The target was the conjugal transfer protein TraR from Micromonosporaceae: MLSRQDQLDALRAVLEEQFQRQTEELTELTVYSGDPERNGYDPHEIATRIATTRQTLAETTQALQRMAEGTYGRCEECQADIPVERLEIRPQARYCVACQRVRSA

The starting binder was a nanobody: QVQLQESGGGLVQAGGSLRLSCAASGSISRILETGWYRQAPGKLRELVAAITMYGSIRYADSVKGRFTISRDNAKNTVYLQMNSLKAEDTAVYYCNAIELRGGEVYQYWGQGTQVTVSS

Co-folded model of the target and the binder:
């Protein structure tokens, strides 16, 4: 069985792959699809996808920064370990379930 | 903001080589990725090569083995060494940078440099 640190280290590769896909998507949305009327795309849908991709890319980058700083996988509110199962679903998570619930209320 | 300046384009015979440079200047925070795109007349702009802040590199299939991207962090400059050039490589080459600044992601483009490969 992998240790917690081994499981967290494996998530670095997941985040790096997401980073690459997100940068590719951002460029495609802004360059290849940047004339939505010419290509039949809905301008509002394109603008929404650009904003979402920018947000997601910033979150992915910040998670990689936390890995470099040694703080990845700790809740930023209460300092408890974030369950690996939560990080496997959402590697960008910053808070444990309890703290995320309070912030979302 | 970041300004990108390309240089090194020109006319070259097939089989020849060129080296493109992209210098970044201005108020620079954190560059996440720098890369090269190209656009031939009547075609969409396409990725040629990109290098991330983590050192990961990707290339378009059409240039693998012939082009090499590299970076000099001290000079904020990214290079594209283009060898074994073909007529199909004729295009305007654009430098692109993706920056994280104040929690926001921004993209910047240079004005482009023409590469023309004659037979």

The site lay on the target's helices. One stretch presented Phe19, Thr23, Leu26, Thr27, Thr30 and Val31, and another ran from Arg54 to Gln65. The nanobody's CDR1 and CDR2 loops gathered around target Phe19, CDR3 reached both stretches, and framework residues covered target Thr27 and Val31. Residues are numbered sequentially along each chain, without an antibody numbering scheme.

All structures were predicted, and all verdicts on binding were computed from them, not measured. Each design was made from the incumbent, the best design so far, and compared with it.

On a first reading, Y54T + S56L + V105E seemed to hurt predicted binding badly. In the incumbent, binder Tyr54 lay against target Phe19 and Leu64, binder Val105 met target Arg54, Leu57 and Ala58, and binder Ser56 had no consistent partner. The new design could not be placed reliably, so its contacts were unknown. Losing a ring and adding a charge at largely nonpolar contacts could both have been costly, and the starting design stayed.

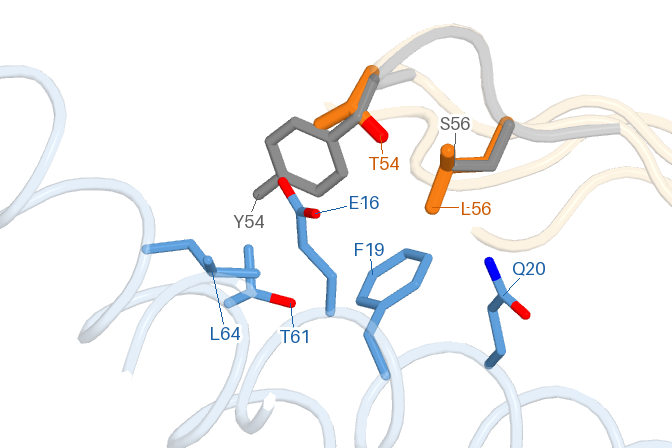
Y54T and S56L are laid onto the earlier pose near target Phe19 and Leu64, with old side chains gray, new ones orange and target residues blue. Throughout, dashed lines are the polar contacts of just the one model drawn; the text follows the consensus of the predictions, so the two can differ.

With Y54F, predicted affinity improved over the incumbent. The binder's ring still rested on target Phe19 and Leu64, now without its hydroxyl. A less polar ring may have suited those hydrophobic neighbors, although the unchanged contacts offered no clear explanation. Phe54 was carried forward.

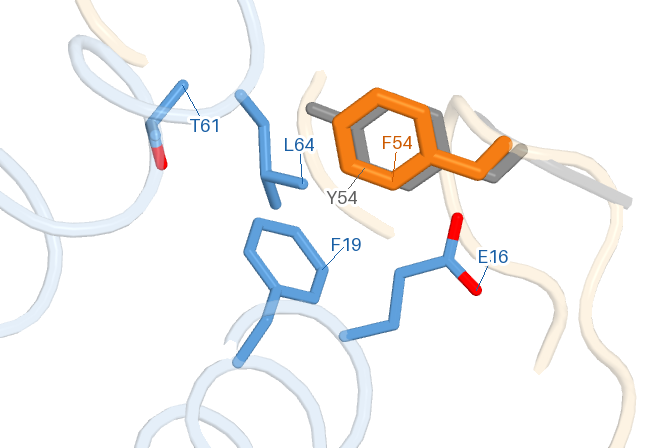
Y54F is shown beside target Glu16, Phe19, Thr61 and Leu64.

R30L + L100F amounted to an upgrade in predicted binding. Binder Phe100 kept leucine's contacts with target Ala58 and Thr61 and also reached Gln62. Binder Arg30 had leaned on target Gln65, whereas Leu30 only grazed it and Thr61. Elsewhere, binder Met53 came against target Phe19. The broader surface of the new ring was a plausible source of the gain, but the two changes were not separated, and both entered the incumbent.

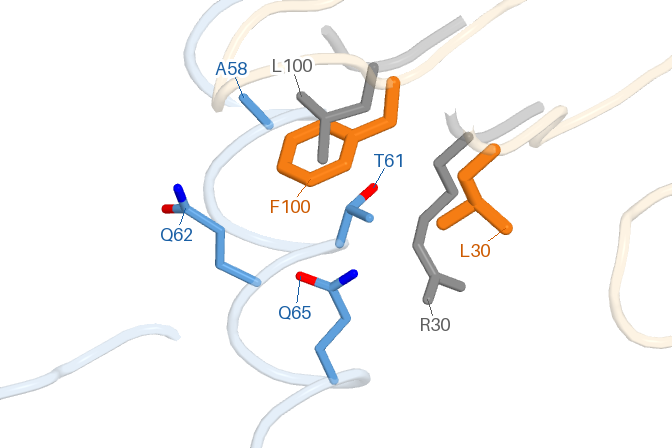
L100F and R30L are shown with target Ala58, Thr61, Gln62 and Gln65.

The modelled interface after L30I + F100H + G103F was far less stable. Binder His100 stayed on target Ala58 and Thr61 and hydrogen-bonded to Gln62, while binder positions 30 and 103 remained marginal. In CDR2, Met53 lost target Phe19 and Phe54 lost a contact with target Glu16, though CDR1's Leu32 gained target Thr61. Glycine permits backbone shapes that phenylalanine disfavors, so G103F may have strained CDR3. None of the changes was kept.

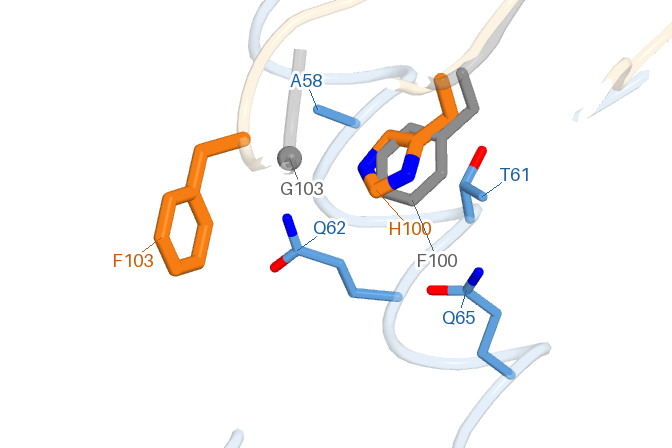
F100H and G103F appear near target Ala58, Thr61, Gln62 and Gln65.

E33M + T52S seemed neutral for predicted binding, and the incumbent stood. Binder Met33 still touched target Thr23 but lacked glutamate's hydrogen bond to it. Binder Thr52 had rested on target Phe19, whereas the smaller serine only brushed Phe19 and Gln20. Unless the changes offset each other, that hydrogen bond was probably worth little.

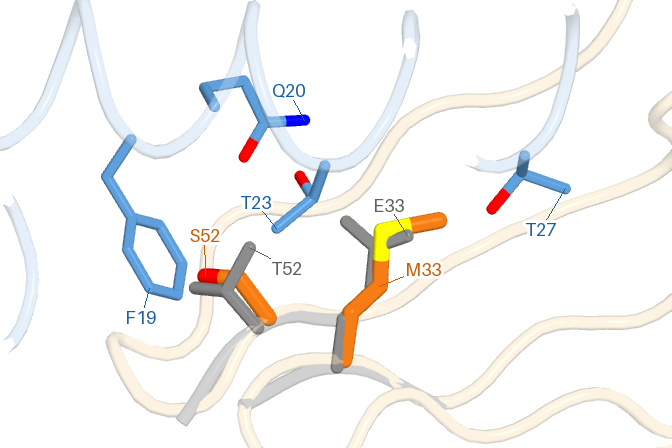
E33M and T52S are drawn with target Phe19, Gln20, Thr23 and Thr27.

T52N raised computed affinity above the incumbent's and was adopted. Binder residue 52, in CDR2, lay against target Phe19 both before and after. Asparagine replaces a branched side chain with a flat amide whose polar atoms reach farther, but the contacts did not reveal why it helped.

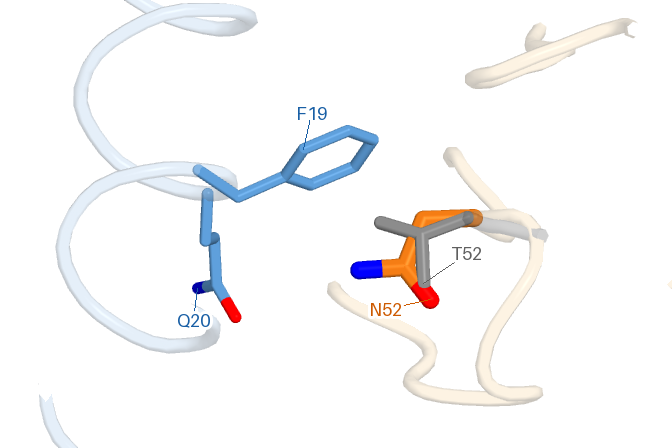
T52N is shown beside target Phe19 and Gln20.

L32V + E33G + N52D was a large downgrade in predicted binding and was discarded. Binder Val32 kept target Phe19 but exchanged Leu57 for Thr61, and binder Gly33 lost the hydrogen bond to target Thr23. Binder Asp52 still met target Phe19, but brought a negative charge close to target Glu16. Charge repulsion, shorter reach and a more flexible CDR1 could each have contributed.

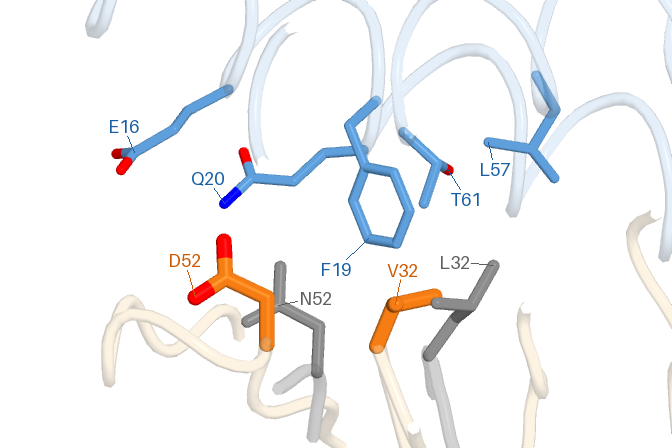
L32V and N52D appear among target Glu16, Phe19, Leu57 and Thr61.

After E33A + S56V + Q107L, the interface was predicted to be more stable. Binder Gln107 had hydrogen-bonded to target Thr27 and Thr30 while touching Leu26 and Thr30, and leucine packed against all three. Binder Ala33 likewise replaced a hydrogen bond to target Thr23 with packing, and binder Val56 settled on target Gln20, which serine had only skimmed.

Elsewhere, binder Asn52 gained a hydrogen bond to target Gln20, binder Leu44 moved from target Asp35 to Tyr32 and Asn39, and binder Arg58 lost its packing against target Glu24. Threonine carries a methyl group as well as a hydroxyl, which may explain why this threonine-rich face accepted nonpolar partners. The three changes shared the credit and were carried forward together.

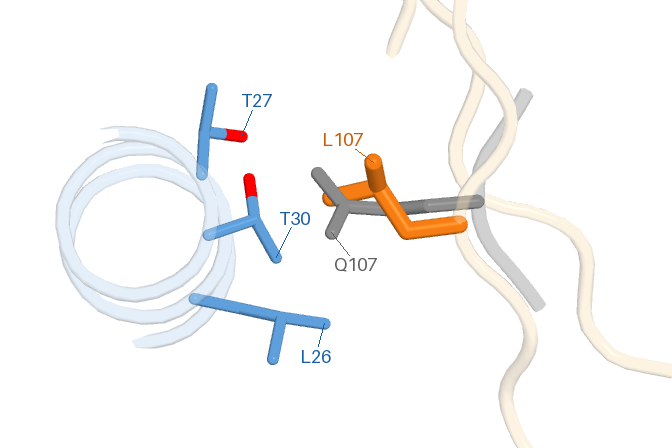
Q107L is shown against target Leu26, Thr27 and Thr30.

F100H alone appeared to leave predicted binding unchanged. The binder's histidine retained target Ala58 and Thr61 and gave up Gln62, suggesting that either ring could cover the important surface. This also pointed toward L30I or G103F in the earlier loss involving His100, although the background had since changed. Phe100 stayed.

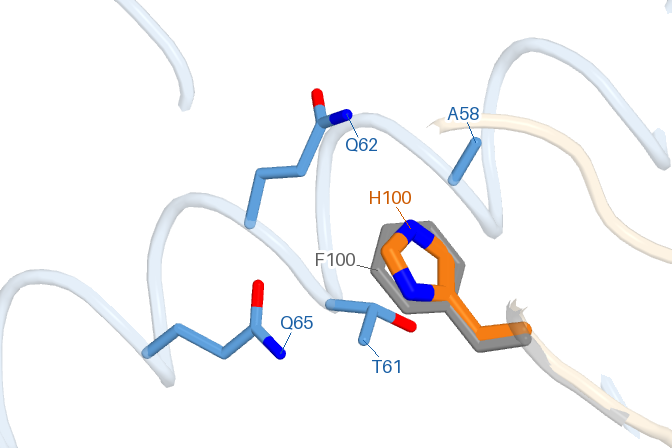
F100H is drawn with target Ala58, Thr61, Gln62 and Gln65.

With L32S, expected affinity fell below the incumbent's. Binder Leu32 had bridged target Phe19 and Leu57, whereas serine reached only Phe19. Binder Ala33 and Ile98 also lost their respective contacts with target Thr23 and Leu26, and a new backbone hydrogen bond from binder Gly103 to target Gln62 did not make up the difference. Leucine, which was retained, probably supplied hydrophobic bulk between the two helical stretches.

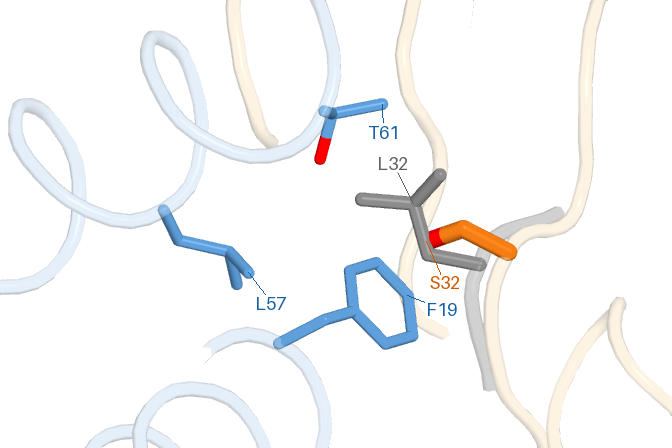
L32S is shown near target Phe19, Leu57 and Thr61.

L32I + V105N + Y106L counted as a severe downgrade in modelled binding and was dropped. Binder Ile32 preserved leucine's contacts, and binder residue 106 remained peripheral. Binder Asn105 kept the backbone hydrogen bond to target Arg54 and added a bond to that residue's backbone, but stopped packing against Arg54 and Ala58, retaining only Leu57. Binder Leu44 also lost target Tyr32. The loss of valine's nonpolar fit was the likeliest cause, though it was not isolated.

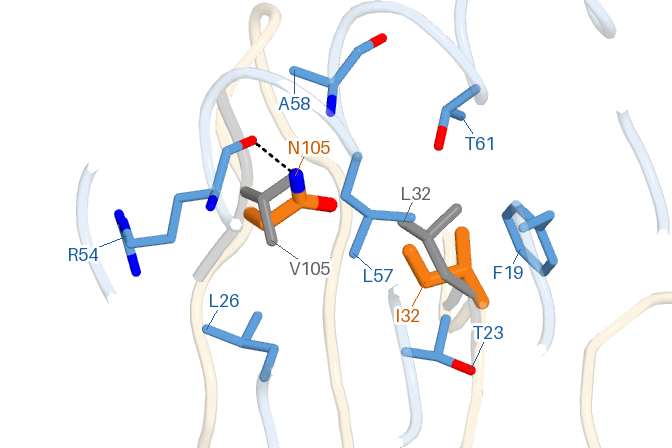
V105N and L32I appear with target Phe19, Arg54, Leu57 and Ala58.

The predicted interface after Y106K was about as stable as before. Binder Tyr106 had only grazed target Arg54, and lysine made no lasting contact, while binder Leu44 shifted from target Asn39 to Asp35. Position 106 apparently contributed little despite lying between two interface residues, as often happens where side chains alternate direction along a strand. The incumbent was unchanged.

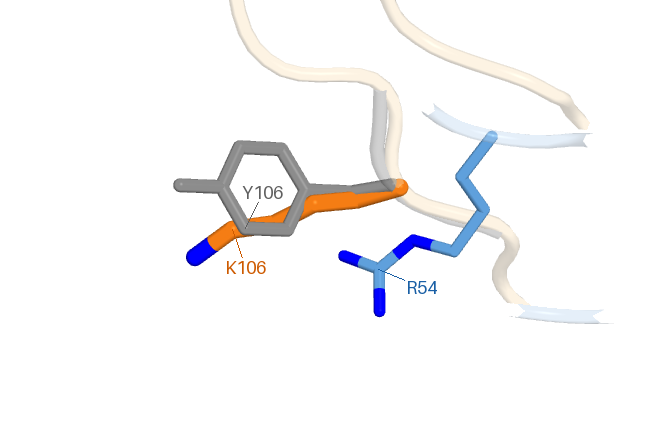
Y106K is shown near target Arg54.

The reversal F54Y seemed neutral for computed binding. Either binder ring contacted target Glu16, Phe19 and Leu64. The earlier advantage of phenylalanine thus did not recur in this background, which argued against any general penalty for the hydroxyl. Phe54 remained.

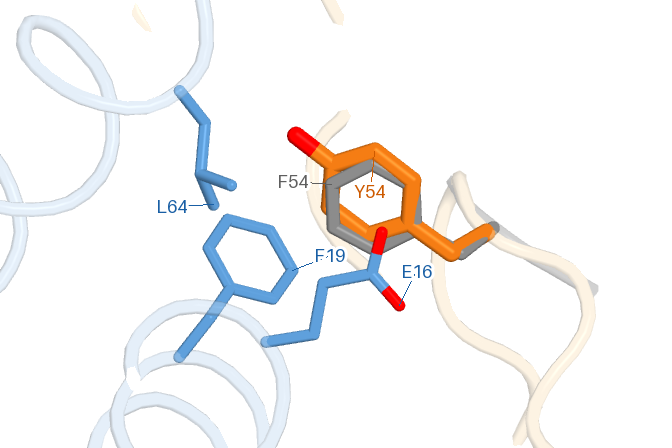
F54Y is drawn beside target Glu16, Phe19 and Leu64.

L30V retained about the incumbent's predicted affinity and was not adopted. Binder Leu30 had made only glancing contact with target Thr61 and Gln65, and the shorter valine had no regular partner. Such tolerance fitted a position at the rim of the interface.

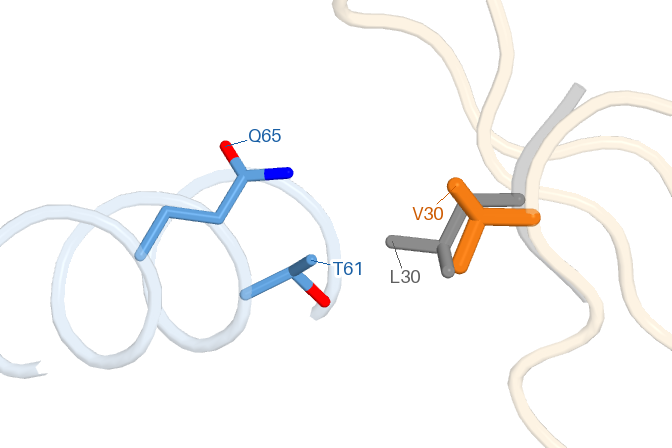
L30V is shown with target Thr61 and Gln65.

N96M + I98D represented a steep downgrade in predicted binding. Binder Met96 replaced a hydrogen bond to target Thr27 with packing. Binder Ile98 had sat against target Thr23 and Leu26, which aspartate scarcely reached. Framework contacts rearranged, with binder Trp109 losing its hydrogen bond to target Thr30, and binder Val105 no longer packed against target Arg54. A carboxylate is costly to remove from water without a suitable partner, so Asp98 was a reasonable suspect, but Met96 could not be cleared. Neither was kept.

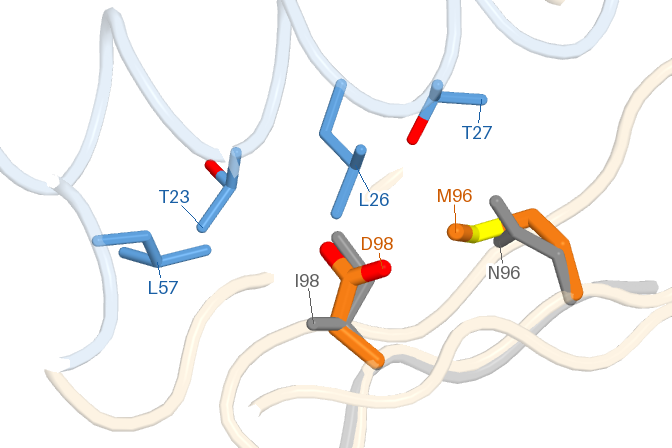
I98D and N96M appear beside target Thr23, Leu26, Thr27 and Leu57.

After T34S + I57L + Y106F, the modelled interface was roughly as stable as the incumbent's. Binder positions 34 and 57 had no persistent target contact in either form, and binder Phe106 brushed target Arg54 as tyrosine had. These conservative changes presumably had little to disturb, and the incumbent stood.

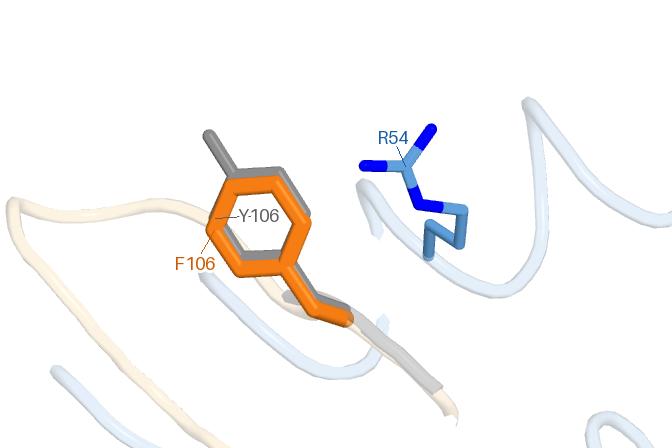
Y106F is drawn near target Arg54.

L107F appeared to make little difference to predicted binding. Binder Leu107 had spanned target Leu26, Thr27 and Thr30, whereas phenylalanine rested on Thr30 alone. The narrower contact did not explain the even result, although both side chains offered a nonpolar surface. Leu107 stayed.

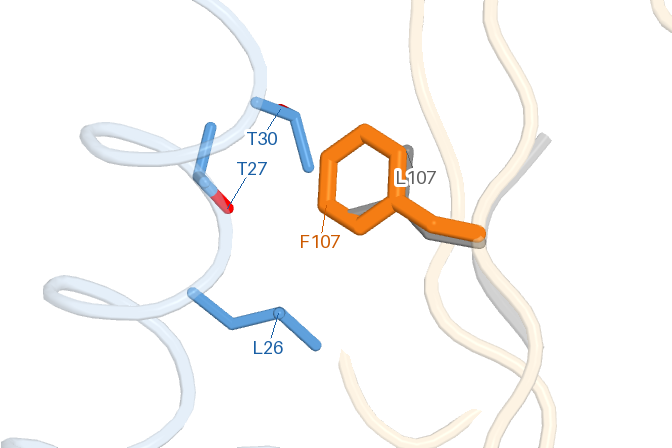
L107F is shown with target Leu26, Thr27 and Thr30.

With L30R + N52T + L107Q, which restored three starting residues, predicted affinity diminished. Binder Arg30 hardly reached target Gln65, and binder Thr52 preserved both the contact with target Phe19 and the hydrogen bond to Gln20. Binder Gln107 hydrogen-bonded to target Thr30 but gave up Leu26 and Thr27, and the framework gained some contacts while losing others. The result agreed with the earlier gains involving Asn52 and Leu107 without apportioning the loss, and the reversals were rejected.

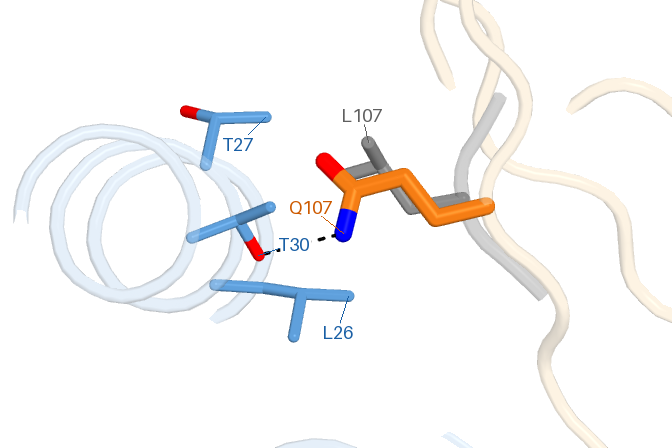
L107Q is drawn against target Leu26, Thr27 and Thr30.

The best design overall carried R30L + E33A + T52N + Y54F + S56V + L100F + Q107L. Its interface was confidently modelled, and its predicted binding was far better than that of the starting nanobody.

Its sequence was: QVQLQESGGGLVQAGGSLRLSCAASGSISLILATGWYRQAPGKLRELVAAINMFGVIRYADSVKGRFTISRDNAKNTVYLQMNSLKAEDTAVYYCNAIEFRGGEVYLYWGQGTQVTVSS

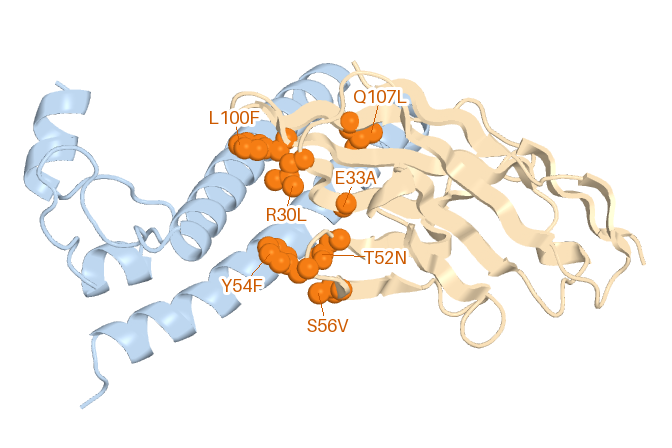
The final complex is shown with the target pale blue, the binder pale orange and the side chains that differ from the start as orange spheres.

Taken together, the predictions favored broad nonpolar coverage of the target's helices. Around target Phe19, they favored a leucine-sized hydrophobic residue at binder position 32 that also reached target Leu57, a neutral asparagine at binder 52, and an aromatic ring at binder 54, with Met53 alongside. Along target Thr23, Leu26, Thr27 and Thr30, the preferred design used binder Ala33, Ile98, Leu107 and Trp109, with phenylalanine tolerated at 107. On the other stretch, it placed binder Val105 against target Arg54, Leu57 and Ala58, and a ring at binder 100 over target Ala58 and Thr61.

Polar contacts accompanied this packing, including hydrogen bonds from binder Asn52 and Asn96 to target Gln20 and Thr27, respectively, and a salt bridge from binder Arg58 to target Glu24. Binder positions 30 and 106 had some latitude. The predictions disfavored a small polar residue at binder 32. On the less direct evidence of combined changes, they also argued against an acid near target Glu16, polar or charged replacements at binder 98 and 105, loss of the ring at 54, and bulk in place of Gly103.